The binder covers a mostly helical face of its target, a bacterial PIN domain nucleic-acid-binding protein. This surface is a hydrophobic patch with charged side chains around its rim.

Target sequence: MRRILYDTNVILDVLLERQPHFGASAAALDAVGRGSVEGYVSAHAVTTIAYLLERRLGSARSRKALADLLSKMRVAPVTDAVIRQALNSRINDFEDAVCHAAAVEADVSMIVTRNAADFSKGAVPAVLPEVFRG

Starting 82-residue minibinder: DEEEEVREFARMLVRNPDGDFIRSTLKPKRYRRLARRVMRSENNSKLNLKALLYLLAFEIREAEEDDDDDEEEEEEEEEEEE

Predicted starting complex, target first:
Amino acid sequence: MRRILYDTNVILDVLLERQPHFGASAAALDAVGRGSVEGYVSAHAVTTIAYLLERRLGSARSRKALADLLSKMRVAPVTDAVIRQALNSRINDFEDAVCHAAAVEADVSMIVTRNAADFSKGAVPAVLPEVFRG
Amino acid sequence: DEEEEVREFARMLVRNPDGDFIRSTLKPKRYRRLARRVMRSENNSKLNLKALLYLLAFEIREAEEDDDDDEEEEEEEEEEEE
Repeated sequence: MRRILYDTNVILDVLLERQPHFGASAAALDAVGRGSVEGYVSAHAVTTIAYLLERRLGSARSRKALADLLSKMRVAPVTDAVIRQALNSRINDFEDAVCHAAAVEADVSMIVTRNAADFSKGAVPAVLPEVFRG
Repeated sequence: DEEEEVREFARMLVRNPDGDFIRSTLKPKRYRRLARRVMRSENNSKLNLKALLYLLAFEIREAEEDDDDDEEEEEEEEEEEE
């Protein structure tokens, strides 16, 4: 089964109902829900999502919501090696470089992101949510 | 019963997979109340990722625009209290 890493913004598109991206991002994530792919998020994306959830829902609800989300998705670790690889990356945006390095370390076959062009210098293919076929 | 409510919610989401479903499908107060119960259930492991994300999006939206302190669940008109 293919391992697909979803960029933070793809998940936020759905959580925050961000148009015009909501529909495509939701459809791309639905491959995880159907069980056709293994869905990954990077560890640093998890902390961003946790911050959002805590601000909007409060501590108790946010912790349960995050646990529920992570029961369906795997976390790509962000280790010392991942960070050092990101520092040497040709990917300009450092957060994107970390995301890509985490995808490499987790043996992810594809990254779904709204910034696919930013990943063009990386080894892992990246596609826009509307192009992804799970 | 709570497990049947979770299944009903999941079926509802399958029937309306595209964009604005949250605003159209979850418009009735009854379904919004169901959504909140499902989110707090320890048995919501039966929801797939899409259903979970849609439910969380609904809860976030409710916290931003209005919470349910105005009204219990009898009516939707945002009437003033006393």

Nothing here is measured in a lab: structures and outcomes alike are computed. Each candidate is compared with the baseline, the best design up to that point.

## Candidate 1

Is L49->K/E59->V favourable or unfavourable for binding?

Result: Predicted to be strongly unfavourable, with no reliable pose. In the binder's main interface helix, L49 rests against target L29, V32, K72 and M73, while E59 forms a salt bridge with target R61. Burying a lysine is a plausible cause, but the substitutions are not tested separately.

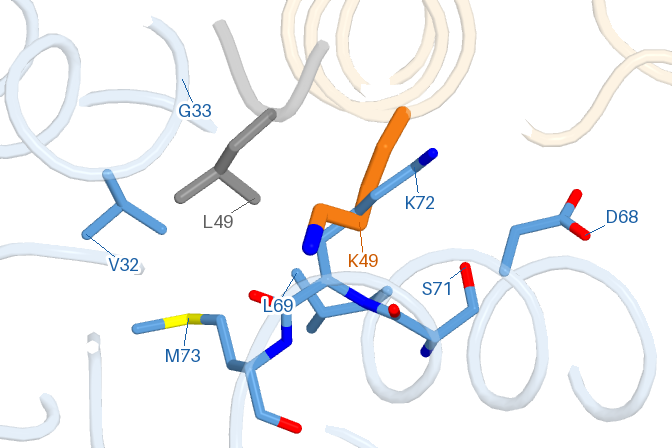
L49->K laid onto the baseline pose near target V32, K72 and M73, with the old side chain gray, the new one orange and target residues blue. Each close-up shows one of several predicted models, with close polar atoms joined by dashes; a bond that most other predictions lack is treated as absent in the text.

## Candidate 2

Following N44->T, how does the binder compare with the baseline?

Result: It is predicted to bind better, and becomes the baseline. Binder N44, in a helix just before the main one, hydrogen-bonds to target D68. Threonine keeps that bond, packs against D68, and adds a hydrogen bond to target K64 and a backbone one to K72. Its compact hydroxyl-bearing side chain seems to suit this charged rim.

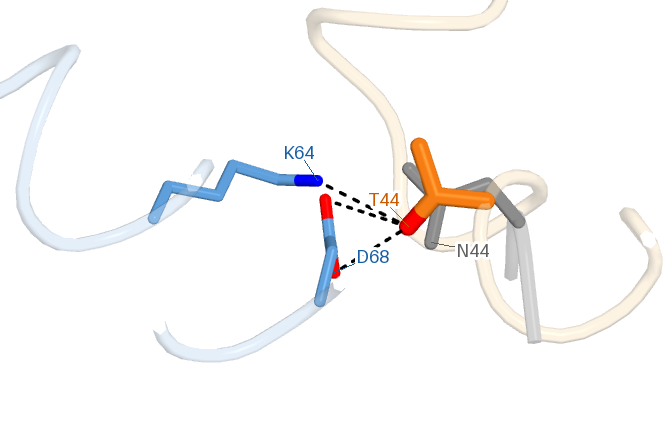
N44->T beside target K64 and D68.

## Candidate 3

Would N48->M disrupt binding?

Result: Yes, severely, in the prediction. Binder loop residue N48 sits against target G33, whereas methionine only grazes G33 and K72. Binder K50 gains a salt bridge to target D30, but binder S41 and T44 lose their backbone hydrogen bonds to target K64 and K72. The longer side chain may unsettle this stretch.

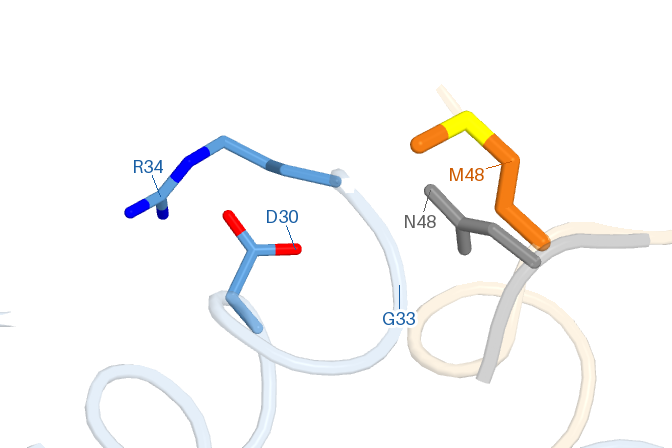
N48->M near target D30, G33 and R34.

## Candidate 4

What is S45->T/L47->F/A57->F likely to do to binding?

Result: Likely diminish it greatly, by the prediction. Binder T45 gains a backbone hydrogen bond to target K72, and F47 keeps one. In the main helix, F57 adds target L16 to alanine's contacts with L15 and E17. However, binder L53 trades target L29 for L69, and T44 loses its bond to K72. The extra bulk may shift the helix, though no single substitution can be blamed.

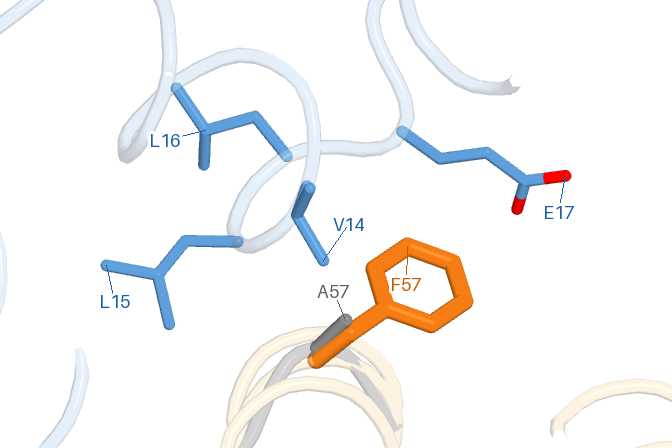
A57->F beside target V14, L15, L16 and E17.

## Candidate 5

Is complex formation favoured or disfavoured by E59->L/E64->D?

Result: Favoured in the model, and both are kept. Late in the main helix, binder L59 gives up the salt bridge to target R61 and only brushes L57. The shorter D64 retains the salt bridge to target R56 and packs against it, and binder M39 gains contact with target A65. These contacts do not clearly explain the gain, but the R61 bridge appears dispensable.

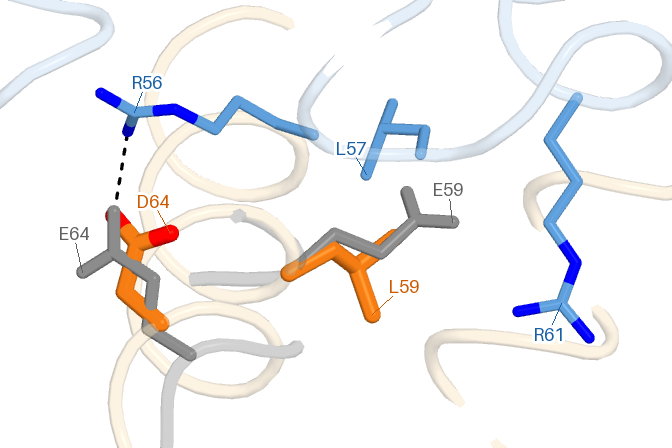
E59->L/E64->D beside target R56, L57 and R61.

## Candidate 6

Is K50->L favourable or unfavourable for binding?

Result: Predicted to be unfavourable. Binder K50, early in the main helix, makes only glancing contact with target D30. Leucine packs against target A26 and D30, but binder L53 loses target L29. A hydrophobic group is probably a poor neighbour for the aspartate.

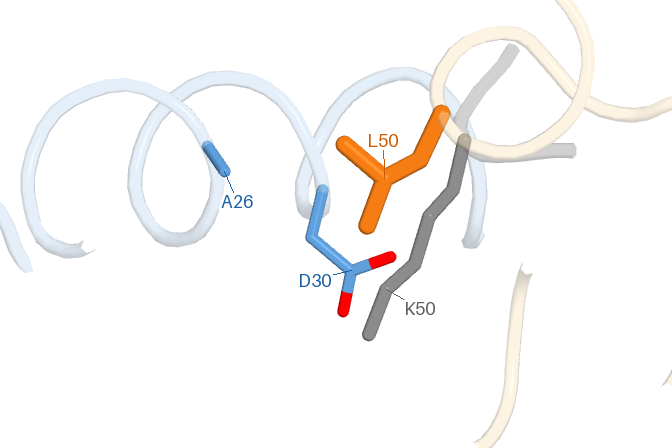
K50->L beside target A26 and D30.

## Candidate 7

Following R36->L/L52->Y, how does the binder compare with the baseline?

Result: Its predicted binding is worse. Binder L36 replaces a like-charge approach to target R61 with packing. In the main helix, Y52 hydrogen-bonds to target D68 but exchanges leucine's contact with L69 for A65, while binder I60 loses target L57. The lost hydrophobic packing may outweigh these gains; neither substitution is isolated.

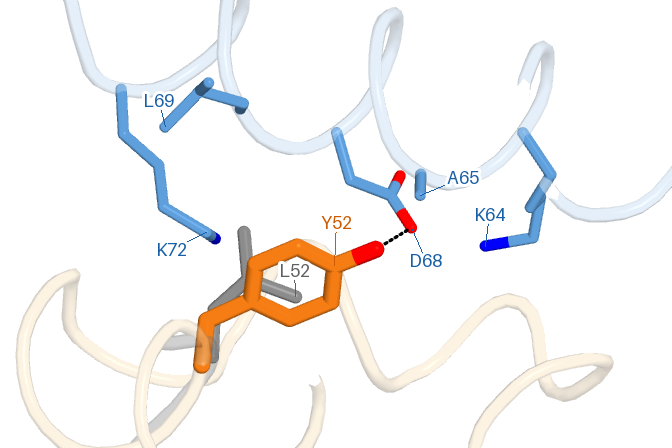
L52->Y among target A65, D68, L69 and K72.

## Candidate 8

Would L49->W/D64->Y disrupt binding?

Result: Yes, heavy disruption is predicted. Binder W49 still reaches target V32, K72 and M73, but swaps L29 for G33 and L69. Binder Y64 loses the salt bridge to target R56 and finds no steady partner, and binder M39 loses a backbone hydrogen bond to target K64. Crowding at 49, the missing charge at 64, or both could be responsible.

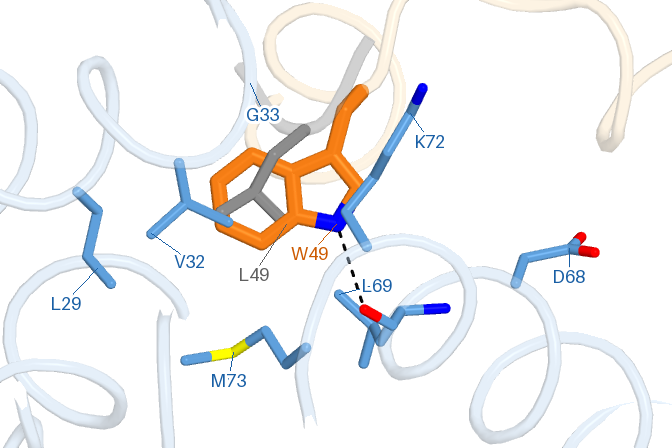
L49->W among target L29, V32, K72 and M73.

## Candidate 9

What is S45->Q/L56->K/A57->V likely to do to binding?

Result: Likely weaken it sharply; the prediction yields no dependable pose. Binder S45 only skims target K72, but L56 lies against target L15 and A65, and A57 against L15 and E17. A charge and a branched side chain may fit badly around L15, though their effects cannot be separated.

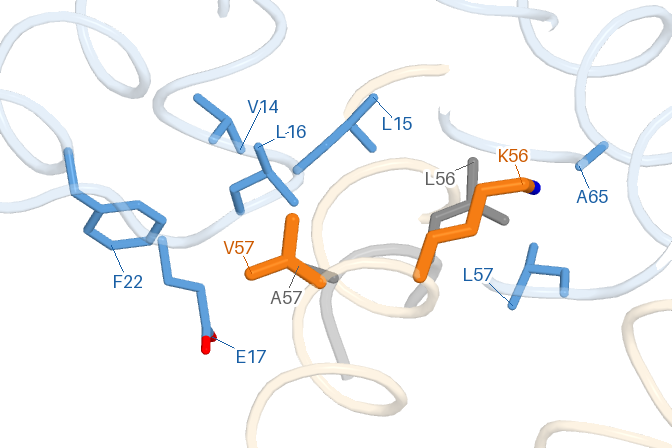
L56->K/A57->V laid onto the baseline pose near target L15, E17 and A65.

## Candidate 10

Is complex formation favoured or disfavoured by G19->A/K50->T/L56->I?

Result: Predicted to be favoured, and all three carry forward. Binder T50 hydrogen-bonds to target D30, which lysine hardly reached, and I56 preserves the packing against target L15 and A65. Binder A19, in the second helix, makes no steady contact here, but nearby R23 gains a salt bridge to target E17. The new polar pairings may help, without any one substitution earning the credit.

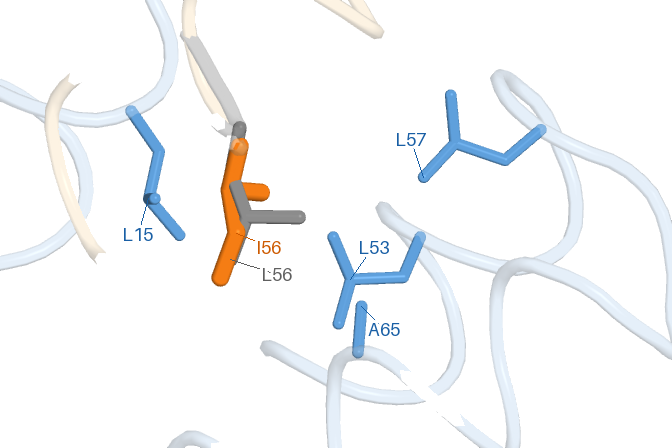
L56->I among target L15, L53, L57 and A65.

## Candidate 11

Is S45->A/A51->V favourable or unfavourable for binding?

Result: Favourable in the prediction, making this the baseline. Binder A45 keeps serine's backbone hydrogen bond to target K72, which needs no hydroxyl. Main-helix position 51 has no lasting target contact before or after. The contacts do not account for the improvement.

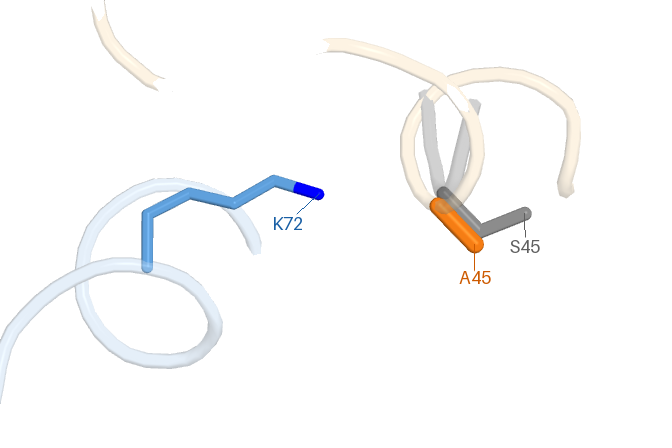
S45->A beside target K72.

## Candidate 12

Following E4->A/D20->E, how does the binder compare with the baseline?

Result: It is expected to bind comparably, so the baseline stays. These positions, in the binder's first and second helices, have no steady target contact in either form.

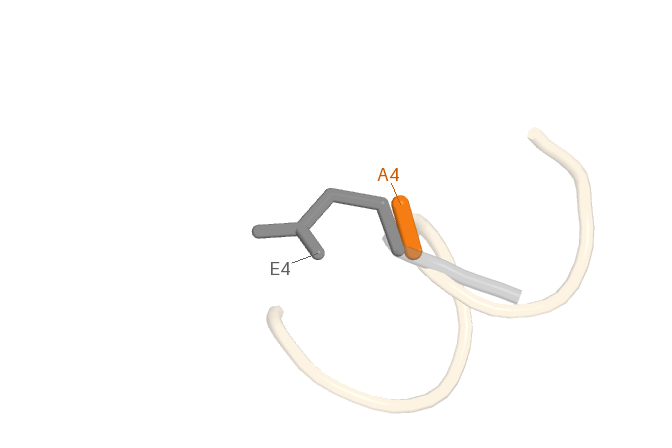
E4->A, with no target residue close enough to draw.

## Candidate 13

Would D70->E/E72->M disrupt binding?

Result: No, predicted binding looks undisturbed, and the pair is not kept. Both lie in the binder's acidic tail, where neither old nor new side chains engage the target.

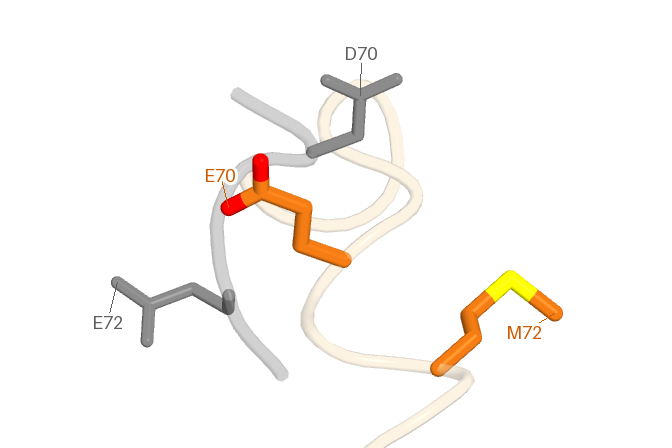
D70->E/E72->M, with no target residue close enough to draw.

## Candidate 14

What is R33->F/E72->M likely to do to binding?

Result: Likely nothing, according to the prediction, and the baseline stands. Binder position 33, in the third helix, stays off the interface like tail position 72, so the added hydrophobic groups find no target partner.

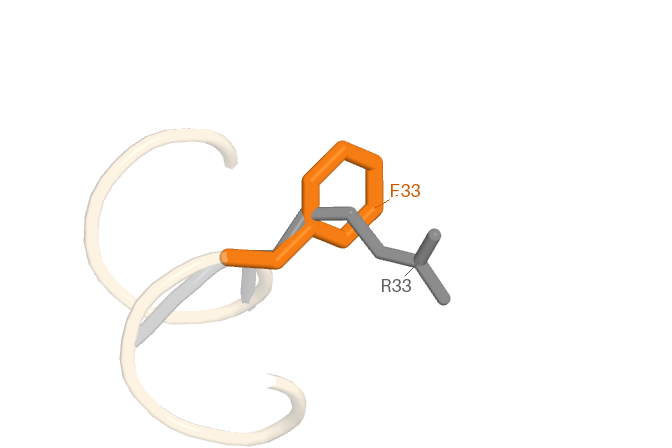
R33->F, with no target residue close enough to draw.

## Candidate 15

Is complex formation favoured or disfavoured by L49->D?

Result: Strongly disfavoured in the model, which finds no credible pose. Binder L49 nestles against target V32, K72 and M73. Aspartate offers less hydrophobic surface and a charge that is costly to bury. This lone substitution suggests that leucine is an anchor, consistent with the lysine and tryptophan candidates.

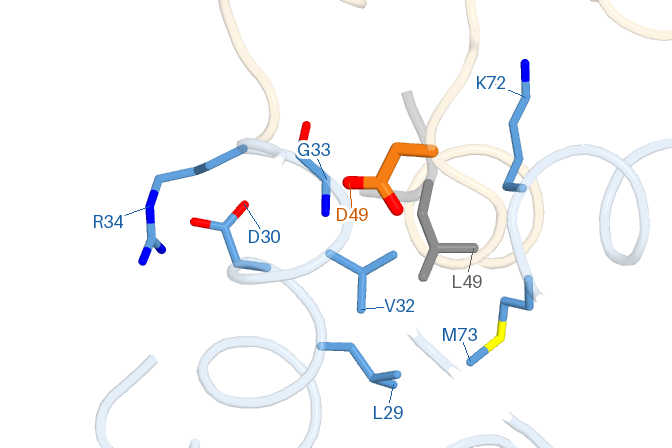
L49->D laid onto the baseline pose near target V32, K72 and M73.

## Candidate 16

Is M39->E/Y54->E/I60->Q favourable or unfavourable for binding?

Result: Predicted to be very unfavourable, leaving no trustworthy pose. In the baseline, binder M39 makes a backbone hydrogen bond to target K64, Y54 covers target V14, F22 and A26, and I60 meets target L15, L16, R56 and L57. Polar replacements probably strip away hydrophobic packing, though their individual costs are unknown.

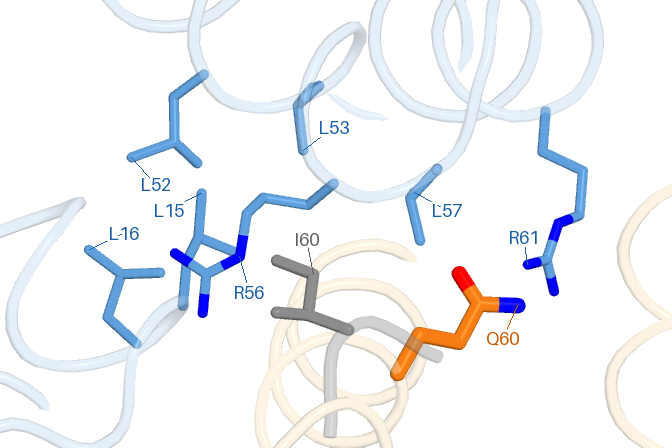
I60->Q laid onto the baseline pose near target L15, L16, R56 and L57.

## What the target wants

The best design is candidate 11, carrying G19->A/N44->T/S45->A/K50->T/A51->V/L56->I/E59->L/E64->D. It has a confidently modelled interface and is predicted to bind far better than the start.

Final sequence: DEEEEVREFARMLVRNPDADFIRSTLKPKRYRRLARRVMRSENTAKLNLTVLLYLIAFLIREADEDDDDDEEEEEEEEEEEE

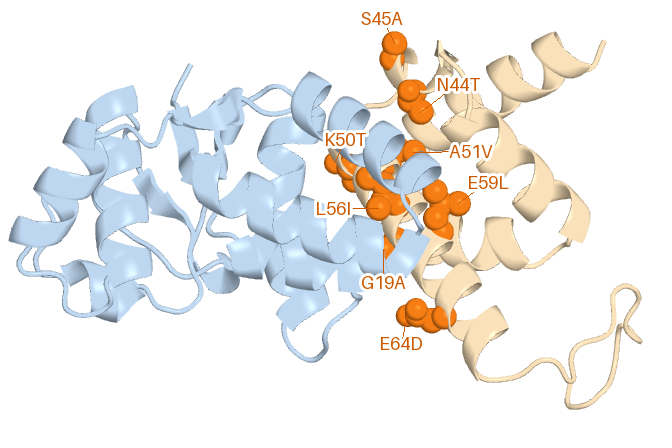
The final complex, with the target pale blue, the binder pale orange and side chains that differ from the start as orange spheres.

The predictions favour a binder helix that lays L49, L52, L53, Y54, I56, A57 and I60 across the target's hydrophobic patch, from V32 and M73 past L15 to L57. The evidence is most direct for leucine at 49. Keeping 57 small and 52 aliphatic is suggested only by combined substitutions, and 53 is never varied.

At the rim, they favour compact polar residues on the binder: T44 against target K64 and D68, N48 against G33, T50 against D30, and an acid at 64 against R56. Binder R23 and R61 pair with target E17, while the backbone from 39 to 47 bonds to target K64 and K72.

They disfavour charged or oversized groups in the hydrophobic patch, methionine at binder 48 and leucine at 50, even when new contacts appear. The substitutions tried at binder 4, 20, 33, 70 and 72, away from the interface, make little predicted difference.